Designing a minibinder for an Agromyces aureus porin

A tyrosine stands out on one strand of this porin from Agromyces aureus, its large aromatic ring set in a run of valine, alanine and glycine. A binder can rest side chains against the ring or offer hydrogen bonds to the backbone beside it. Our candidate is a helical minibinder of 89 residues. All structures and binding effects here are computed predictions, not experimental results.

The target sequence, which may be one domain of the porin: MIALGSTTAAPAFAATTSTITVEGLQSKCLQVRKVYIQEKYTVGPCVYAGVRIYPNGSNPVYTFTARR

The starting binder: NNEEDDIAGYAEFARKHPGLNDLMNEIMERVSEFAEEHPRDASRIYRELHRIISENRRAYERDPSVSPEEFERIMRRKLLRVVRRHLGQ

This is the structural model for those sequences.
Amino acid sequence: MIALGSTTAAPAFAATTSTITVEGLQSKCLQVRKVYIQEKYTVGPCVYAGVRIYPNGSNPVYTFTARR
Amino acid sequence: NNEEDDIAGYAEFARKHPGLNDLMNEIMERVSEFAEEHPRDASRIYRELHRIISENRRAYERDPSVSPEEFERIMRRKLLRVVRRHLGQ
């Protein structure tokens, strides 16, 4: 294990849903999403979320929801 | 910042036009397969799709001269044309 969680108590009142943003192809989003599943998050599907444009190129952006 | 605006702009577009969002996800699955061997060509496709969405969304917001259904029909045609041009229908 990389580190021991010393304070992992989540608020008892609400599950927090986060939107996880992954810049890259759909396959990269699926790889990151798989890590969240391994860490016992409830996840939504990877969905296209737009593009980031740089002077020398552009990359797609995908998102999924994650809740634990 | 344009990067955050592009993401927020797409989120709004997808919310208002779920059918077009479905189409974009279908298109991006095809483009992702193409990108494995042609990453620079794929980058041009992402940029062109973004330009079409951004320009037409902004124009429609300023002057909604057609119905939402007609706007979506026009957008579907434009987005599919990009796919045909770059990937070969």

That tyrosine is the target's Y48. At the start, the binder's Y10, M24 and M28 lie against it, and the binder's N25 hydrogen-bonds to its backbone. The binder's third helix covers a neighbouring patch that includes the target's V51, I53 and G57 through P60. Each mutant is made from the best design so far, called the working design, and compared with it.

The first mutant, D6E/S32A, ranks higher than the start. On the binder's first helix, D6 only grazes the target's V51, whereas the longer glutamate reaches the target's I53 and hydrogen-bonds to its backbone. On the second helix, S32 brushes the target's L25, Q26 and Y62, and alanine keeps just the light touch on L25. The extra reach is a plausible reason for the gain, though neither replacement is tested alone. Both enter the working design.

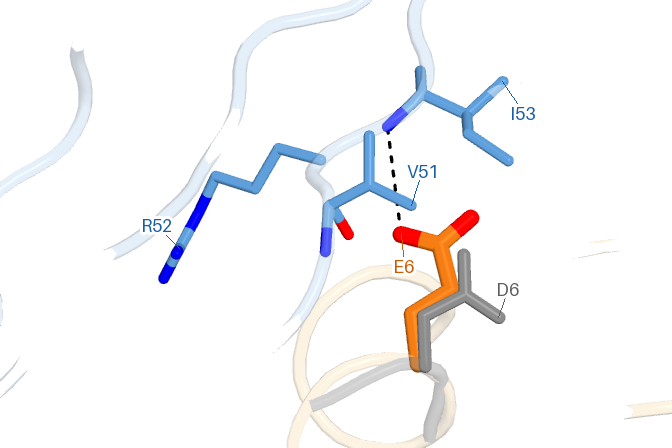
D6E beside the target's V51, R52 and I53, with the old side chain in gray, the new one in orange and target residues in blue. Dashes in these pictures mark polar contacts in a single prediction; the discussion ignores those that don't recur across predictions.

E6D/Y10F/R47H ranks far lower. This mutant cannot be placed reliably on the target, so its contacts are unknown. It shortens the glutamate again, takes the hydroxyl off the ring lying along the target's Y48 to G50, and removes an arginine that hydrogen-bonds to the backbone of the target's Y54 and G57. Any of these could contribute, and none is kept.

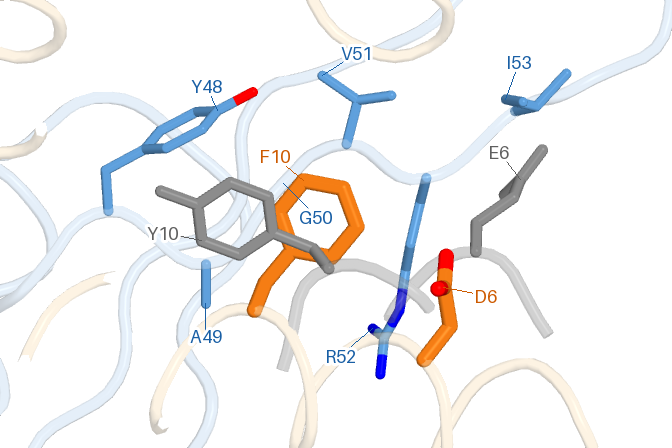
Y10F and E6D along the target strand from Y48 to I53.

With Y10Q alone, predicted affinity is far lower. Glutamine still meets the target's Y48 and A49 but misses G50, which the tyrosine covers, and the binder shifts. The hydrogen bond to the Y48 backbone passes from the binder's N25 to its N21, the binder's A14 arrives at the target's V47, and its A32 takes over from A35 at the target's L25. These new contacts apparently do not make up for the broad aromatic surface.

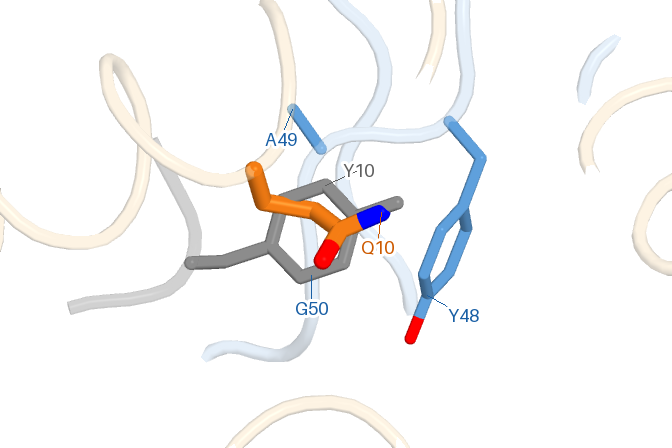
Y10Q next to the target's Y48, A49 and G50.

I7Y/N21F/A32V also ranks far lower, and no trustworthy bound arrangement emerges. In the working design, I7 rests on the target's V61, while N21 and A32 skim the target's Y48 and L25, respectively. Every replacement adds bulk at the interface, so crowding is a reasonable guess, but it cannot be pinned on one position.

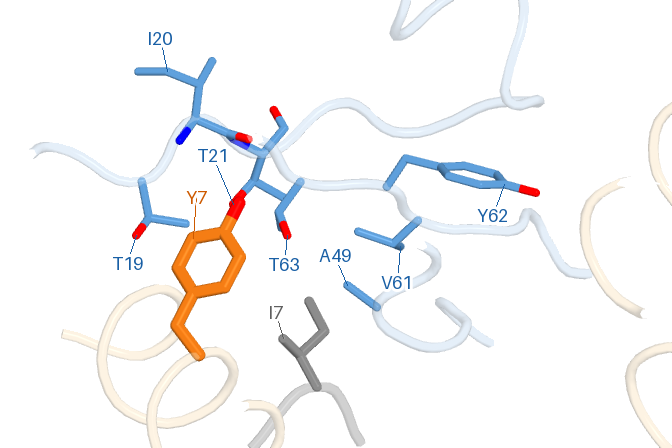
I7Y, overlaid on the earlier design's pose, near the target's T19 to T21, A49 and V61 to T63.

Y10Q/A14S/Y46M ranks higher. The binder shifts again, with Q10 against the target's Y48 and A49. Where A14 has no lasting contact, serine touches the target's V47 and hydrogen-bonds to the Y48 backbone. On the third helix, methionine keeps the tyrosine's contacts with the target's N59 and P60 and adds V51 and S58, perhaps because a flexible chain follows this surface well. The binder's R15 and N21 also reach V47, and N21 replaces N25 at the Y48 backbone, while the binder's E3 and I7 let go of the target's R52 and V61.

All three replacements are carried forward. Since Y10Q is so costly alone, one or both of its companions must compensate: the effect of a replacement has to be judged in its surroundings.

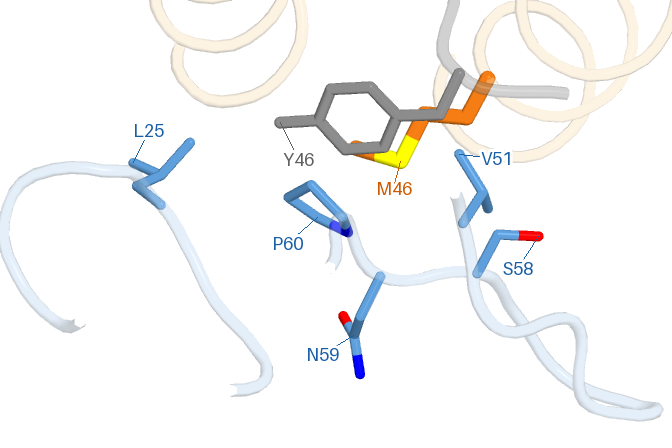
Y46M among the target's L25, V51, S58, N59 and P60.

Predicted affinity is higher again with F13L. Neither phenylalanine nor leucine at this first-helix position stays in contact with the target, so the effect is probably indirect, perhaps through how the helix settles. The binder's E3 and I7 regain the target's R52 and V61, and Q10 forms a hydrogen bond to the target's G50 backbone, although the binder's Q10 and I53 ease away from Y48. L13 joins the working design.

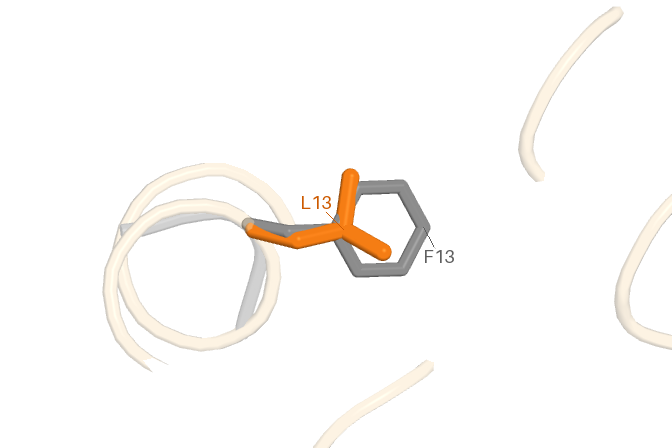
F13L on the binder, with no target residue close enough to draw.

I7L ranks about the same. Leucine keeps the isoleucine's contacts with the target's R52 and V61 and adds G50, and the binder's A11 meets the target's A49. However, the binder's Q10 loses its hydrogen bond to G50. Either aliphatic shape seems acceptable, and I7 stays.

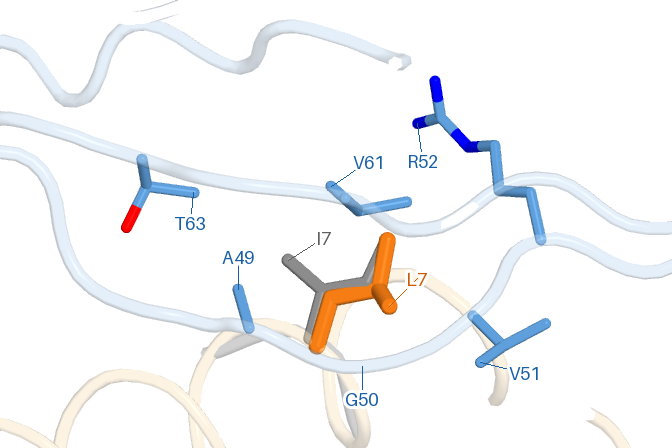
I7L with the target's A49 to R52, V61 and T63.

S14A/N25T/M46Y ranks lower. Alanine still touches the target's V47 but has no hydroxyl for the Y48 backbone. Threonine preserves what N25 now does, lying against the target's Q26 and Y62 and hydrogen-bonding to the latter. Tyrosine meets the target's V51, S58 and P60 but misses N59, and the binder's I7 leaves the target's V61. This mutant alone cannot tell us which loss matters.

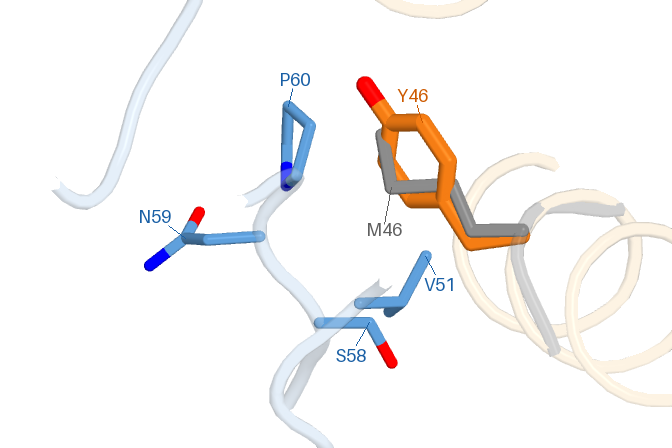
M46Y beside the target's V51, S58, N59 and P60.

R15K leaves predicted affinity essentially unchanged. Both long, positively charged side chains lean from the first helix onto the target's V47, so nothing specific to arginine appears necessary. The working design keeps R15.

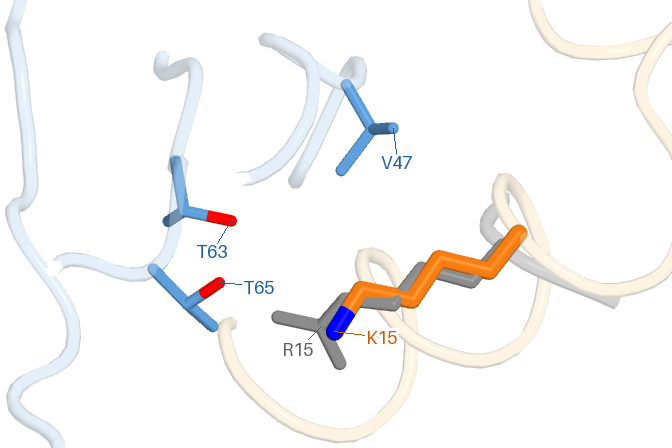
R15K near the target's V47, T63 and T65.

N21Y ranks far lower. On the second helix, asparagine touches the target's V47 and hydrogen-bonds to the Y48 backbone. Tyrosine gives up that bond but looks well connected, spreading over the target's C46, V47 and Y48 and hydrogen-bonding to Q26 and the C46 backbone. Farther away, though, the binder's E3 and I7 stop packing against the target's R52 and V61, and its H50 loses a hydrogen bond to the target's V51 backbone. The ring seems to gain local contacts at the expense of the asparagine's bond and the wider fit.

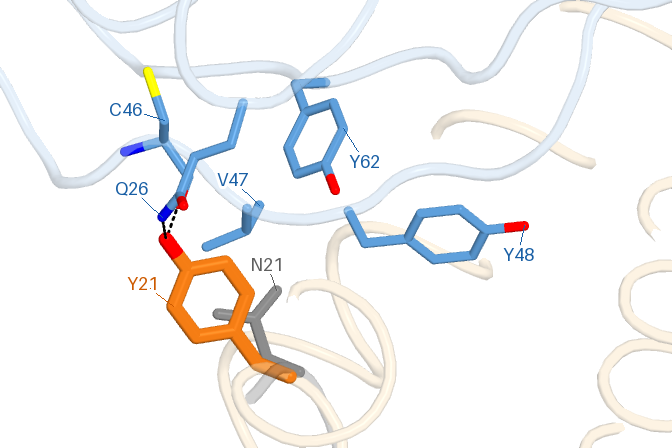
N21Y among the target's Q26, C46, V47, Y48 and Y62.

For E3S/M24D/M28E, predicted affinity is far lower, with no dependable placement on the target. The replacements remove a salt bridge to the target's R52 and put negative charges where both methionines cover Y48, with M28 also reaching the target's P60. Burying carboxylates against such nonpolar surfaces means stripping away their water with little in return. That is a likely cost, though it cannot be separated from the loss of E3.

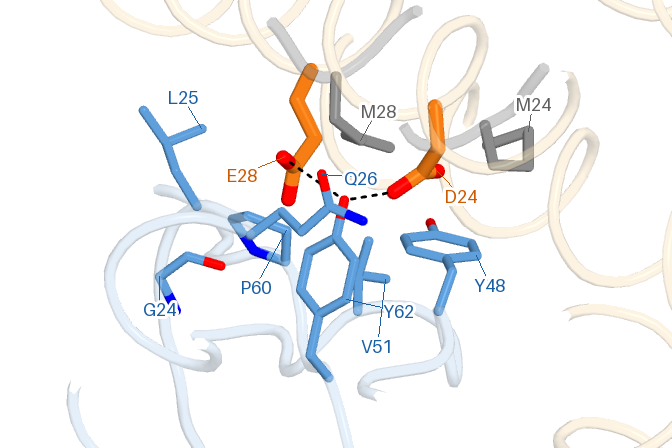
M28E and M24D with target residues including L25, Y48, P60 and Y62.

E29L/A32G/M46I ranks far lower too. The binder's E29 grazes the target's L25 and A32 rests on it, but neither leucine nor glycine holds a contact. Isoleucine, shorter than methionine and branched near the backbone, keeps the target's V51 and loses S58, N59 and P60. The binder's I7, Q10 and N25 also lose contacts, although Q10 returns to Y48. Thinner packing may explain the fall, and glycine may loosen the second helix as well.

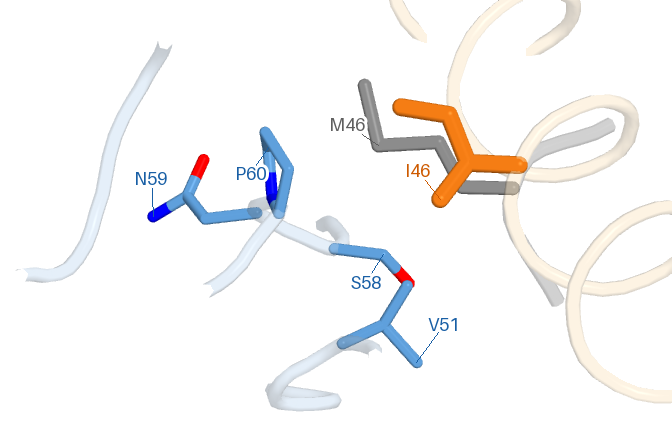
M46I next to the target's V51, S58, N59 and P60.

With S43I, predicted affinity is lower. This third-helix serine sits against the target's G57 and hydrogen-bonds to both the backbone and side chain of S58. Isoleucine retains only the G57 contact, which suggests that the small polar side chain suits this spot. The binder's R47 gains a hydrogen bond to the target's Y54 backbone, but its I7, Q10 and H50 all give up contacts.

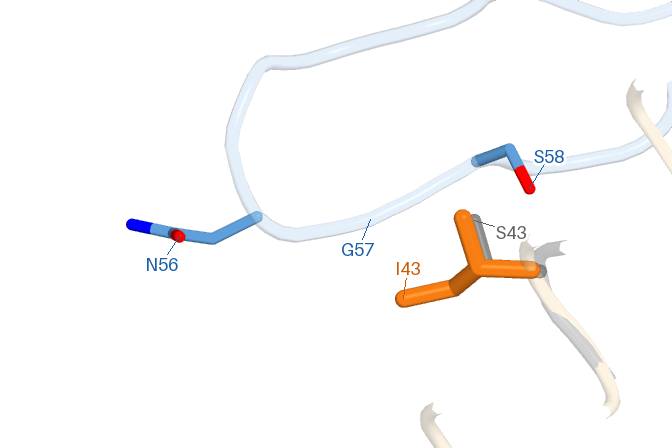
S43I beside the target's N56, G57 and S58.

I53L, on the binder's third helix, ranks about level with the working design. Leucine settles against the target's Y48, which isoleucine only brushes. The binder's Q10 also meets Y48 but drops its bond to the target's G50, and the binder's I7 and N25 slip off the target's V61 and Q26. Gains and losses may cancel, and the replacement is not kept.

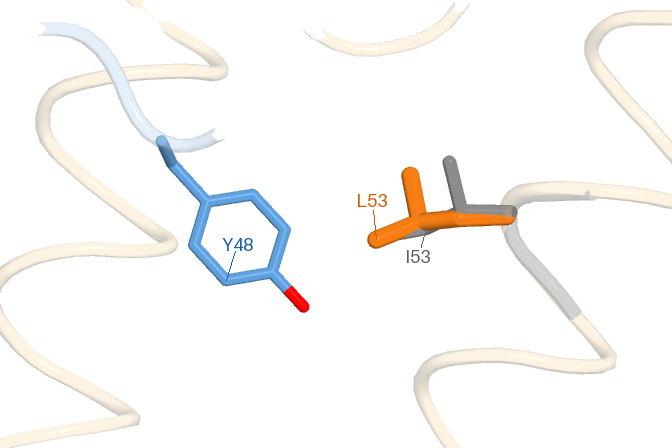
The binder's I53L near the target's Y48.

S14A by itself makes no real difference to the ranking. Alanine keeps the contact with the target's V47 and loses the hydrogen bond to the Y48 backbone, so that bond appears dispensable. The drop with S14A/N25T/M46Y therefore more likely comes from the other replacements or their combination. Serine stays in the working design.

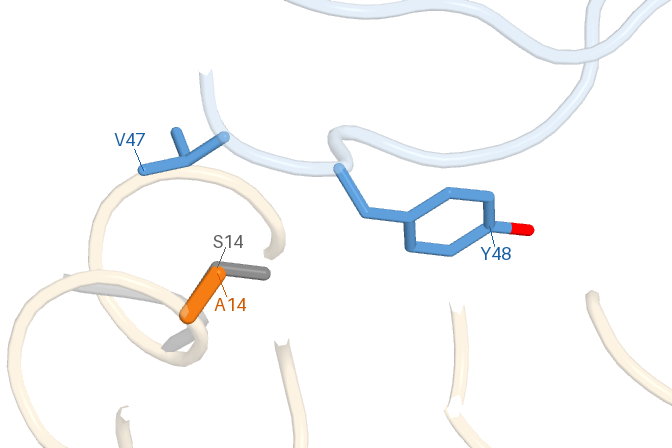
S14A with the target's V47 and Y48.

N21K ranks lower. Lysine still touches the target's V47 but makes no hydrogen bond to the Y48 backbone, and the binder's N25 no longer packs against the target's Q26 and Y62. Lysine and tyrosine both lose this bond and both rank lower, suggesting that a short amide has the length and chemistry this position needs.

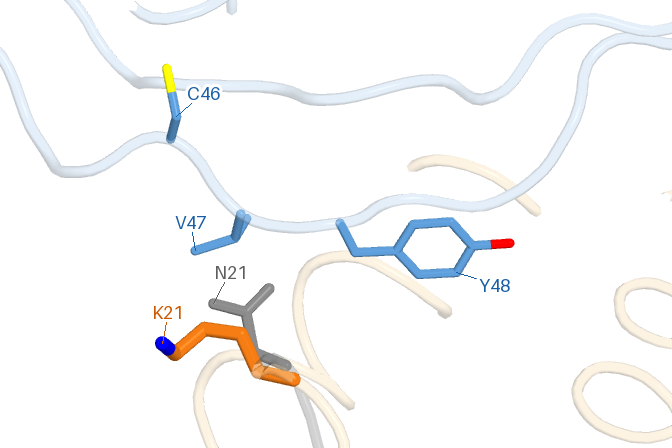
N21K alongside the target's C46, V47 and Y48.

The best design overall is the one reached with F13L. It carries D6E/Y10Q/F13L/A14S/S32A/Y46M, ranks far higher than the start, and has a confidently predicted interface.

Its sequence: NNEEDEIAGQAELSRKHPGLNDLMNEIMERVAEFAEEHPRDASRIMRELHRIISENRRAYERDPSVSPEEFERIMRRKLLRVVRRHLGQ

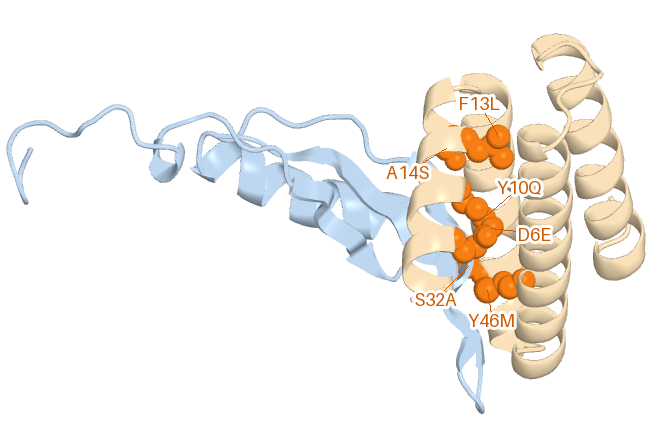
The whole final complex, with the target in pale blue, the binder in pale orange and side chains that differ from the start as orange spheres.

The predictions favor a binder that covers the target's Y48 with nonpolar side chains and meets the strand's backbone with polar ones. The binder's M24 and M28 supply the cover, while its N21, Q10 and H50 hydrogen-bond to the backbone of the target's Y48, G50 and V51, respectively. Of these polar residues, N21 has the clearest support, and glutamine at position 10 is favored only alongside other replacements. Along the target's G57 to P60, the preference is for a small hydroxyl at binder position 43 and probably a flexible methionine at 46, which is never tested alone.

Around this core, the favored design places E3 against the target's R52, an aliphatic residue at position 7 against the target's V61, N25 against the target's Y62, and A32 against the target's L25. Binder positions 7, 14, 15 and 53 tolerate conservative replacements, and leucine at 13 raises predicted affinity without a lasting target contact. The predictions argue against larger residues at 21 and isoleucine at 43. Less certainly, because the evidence comes from combined replacements, they also discourage aromatic bulk at 7, negative charges at 24 and 28, and glycine or valine at 32.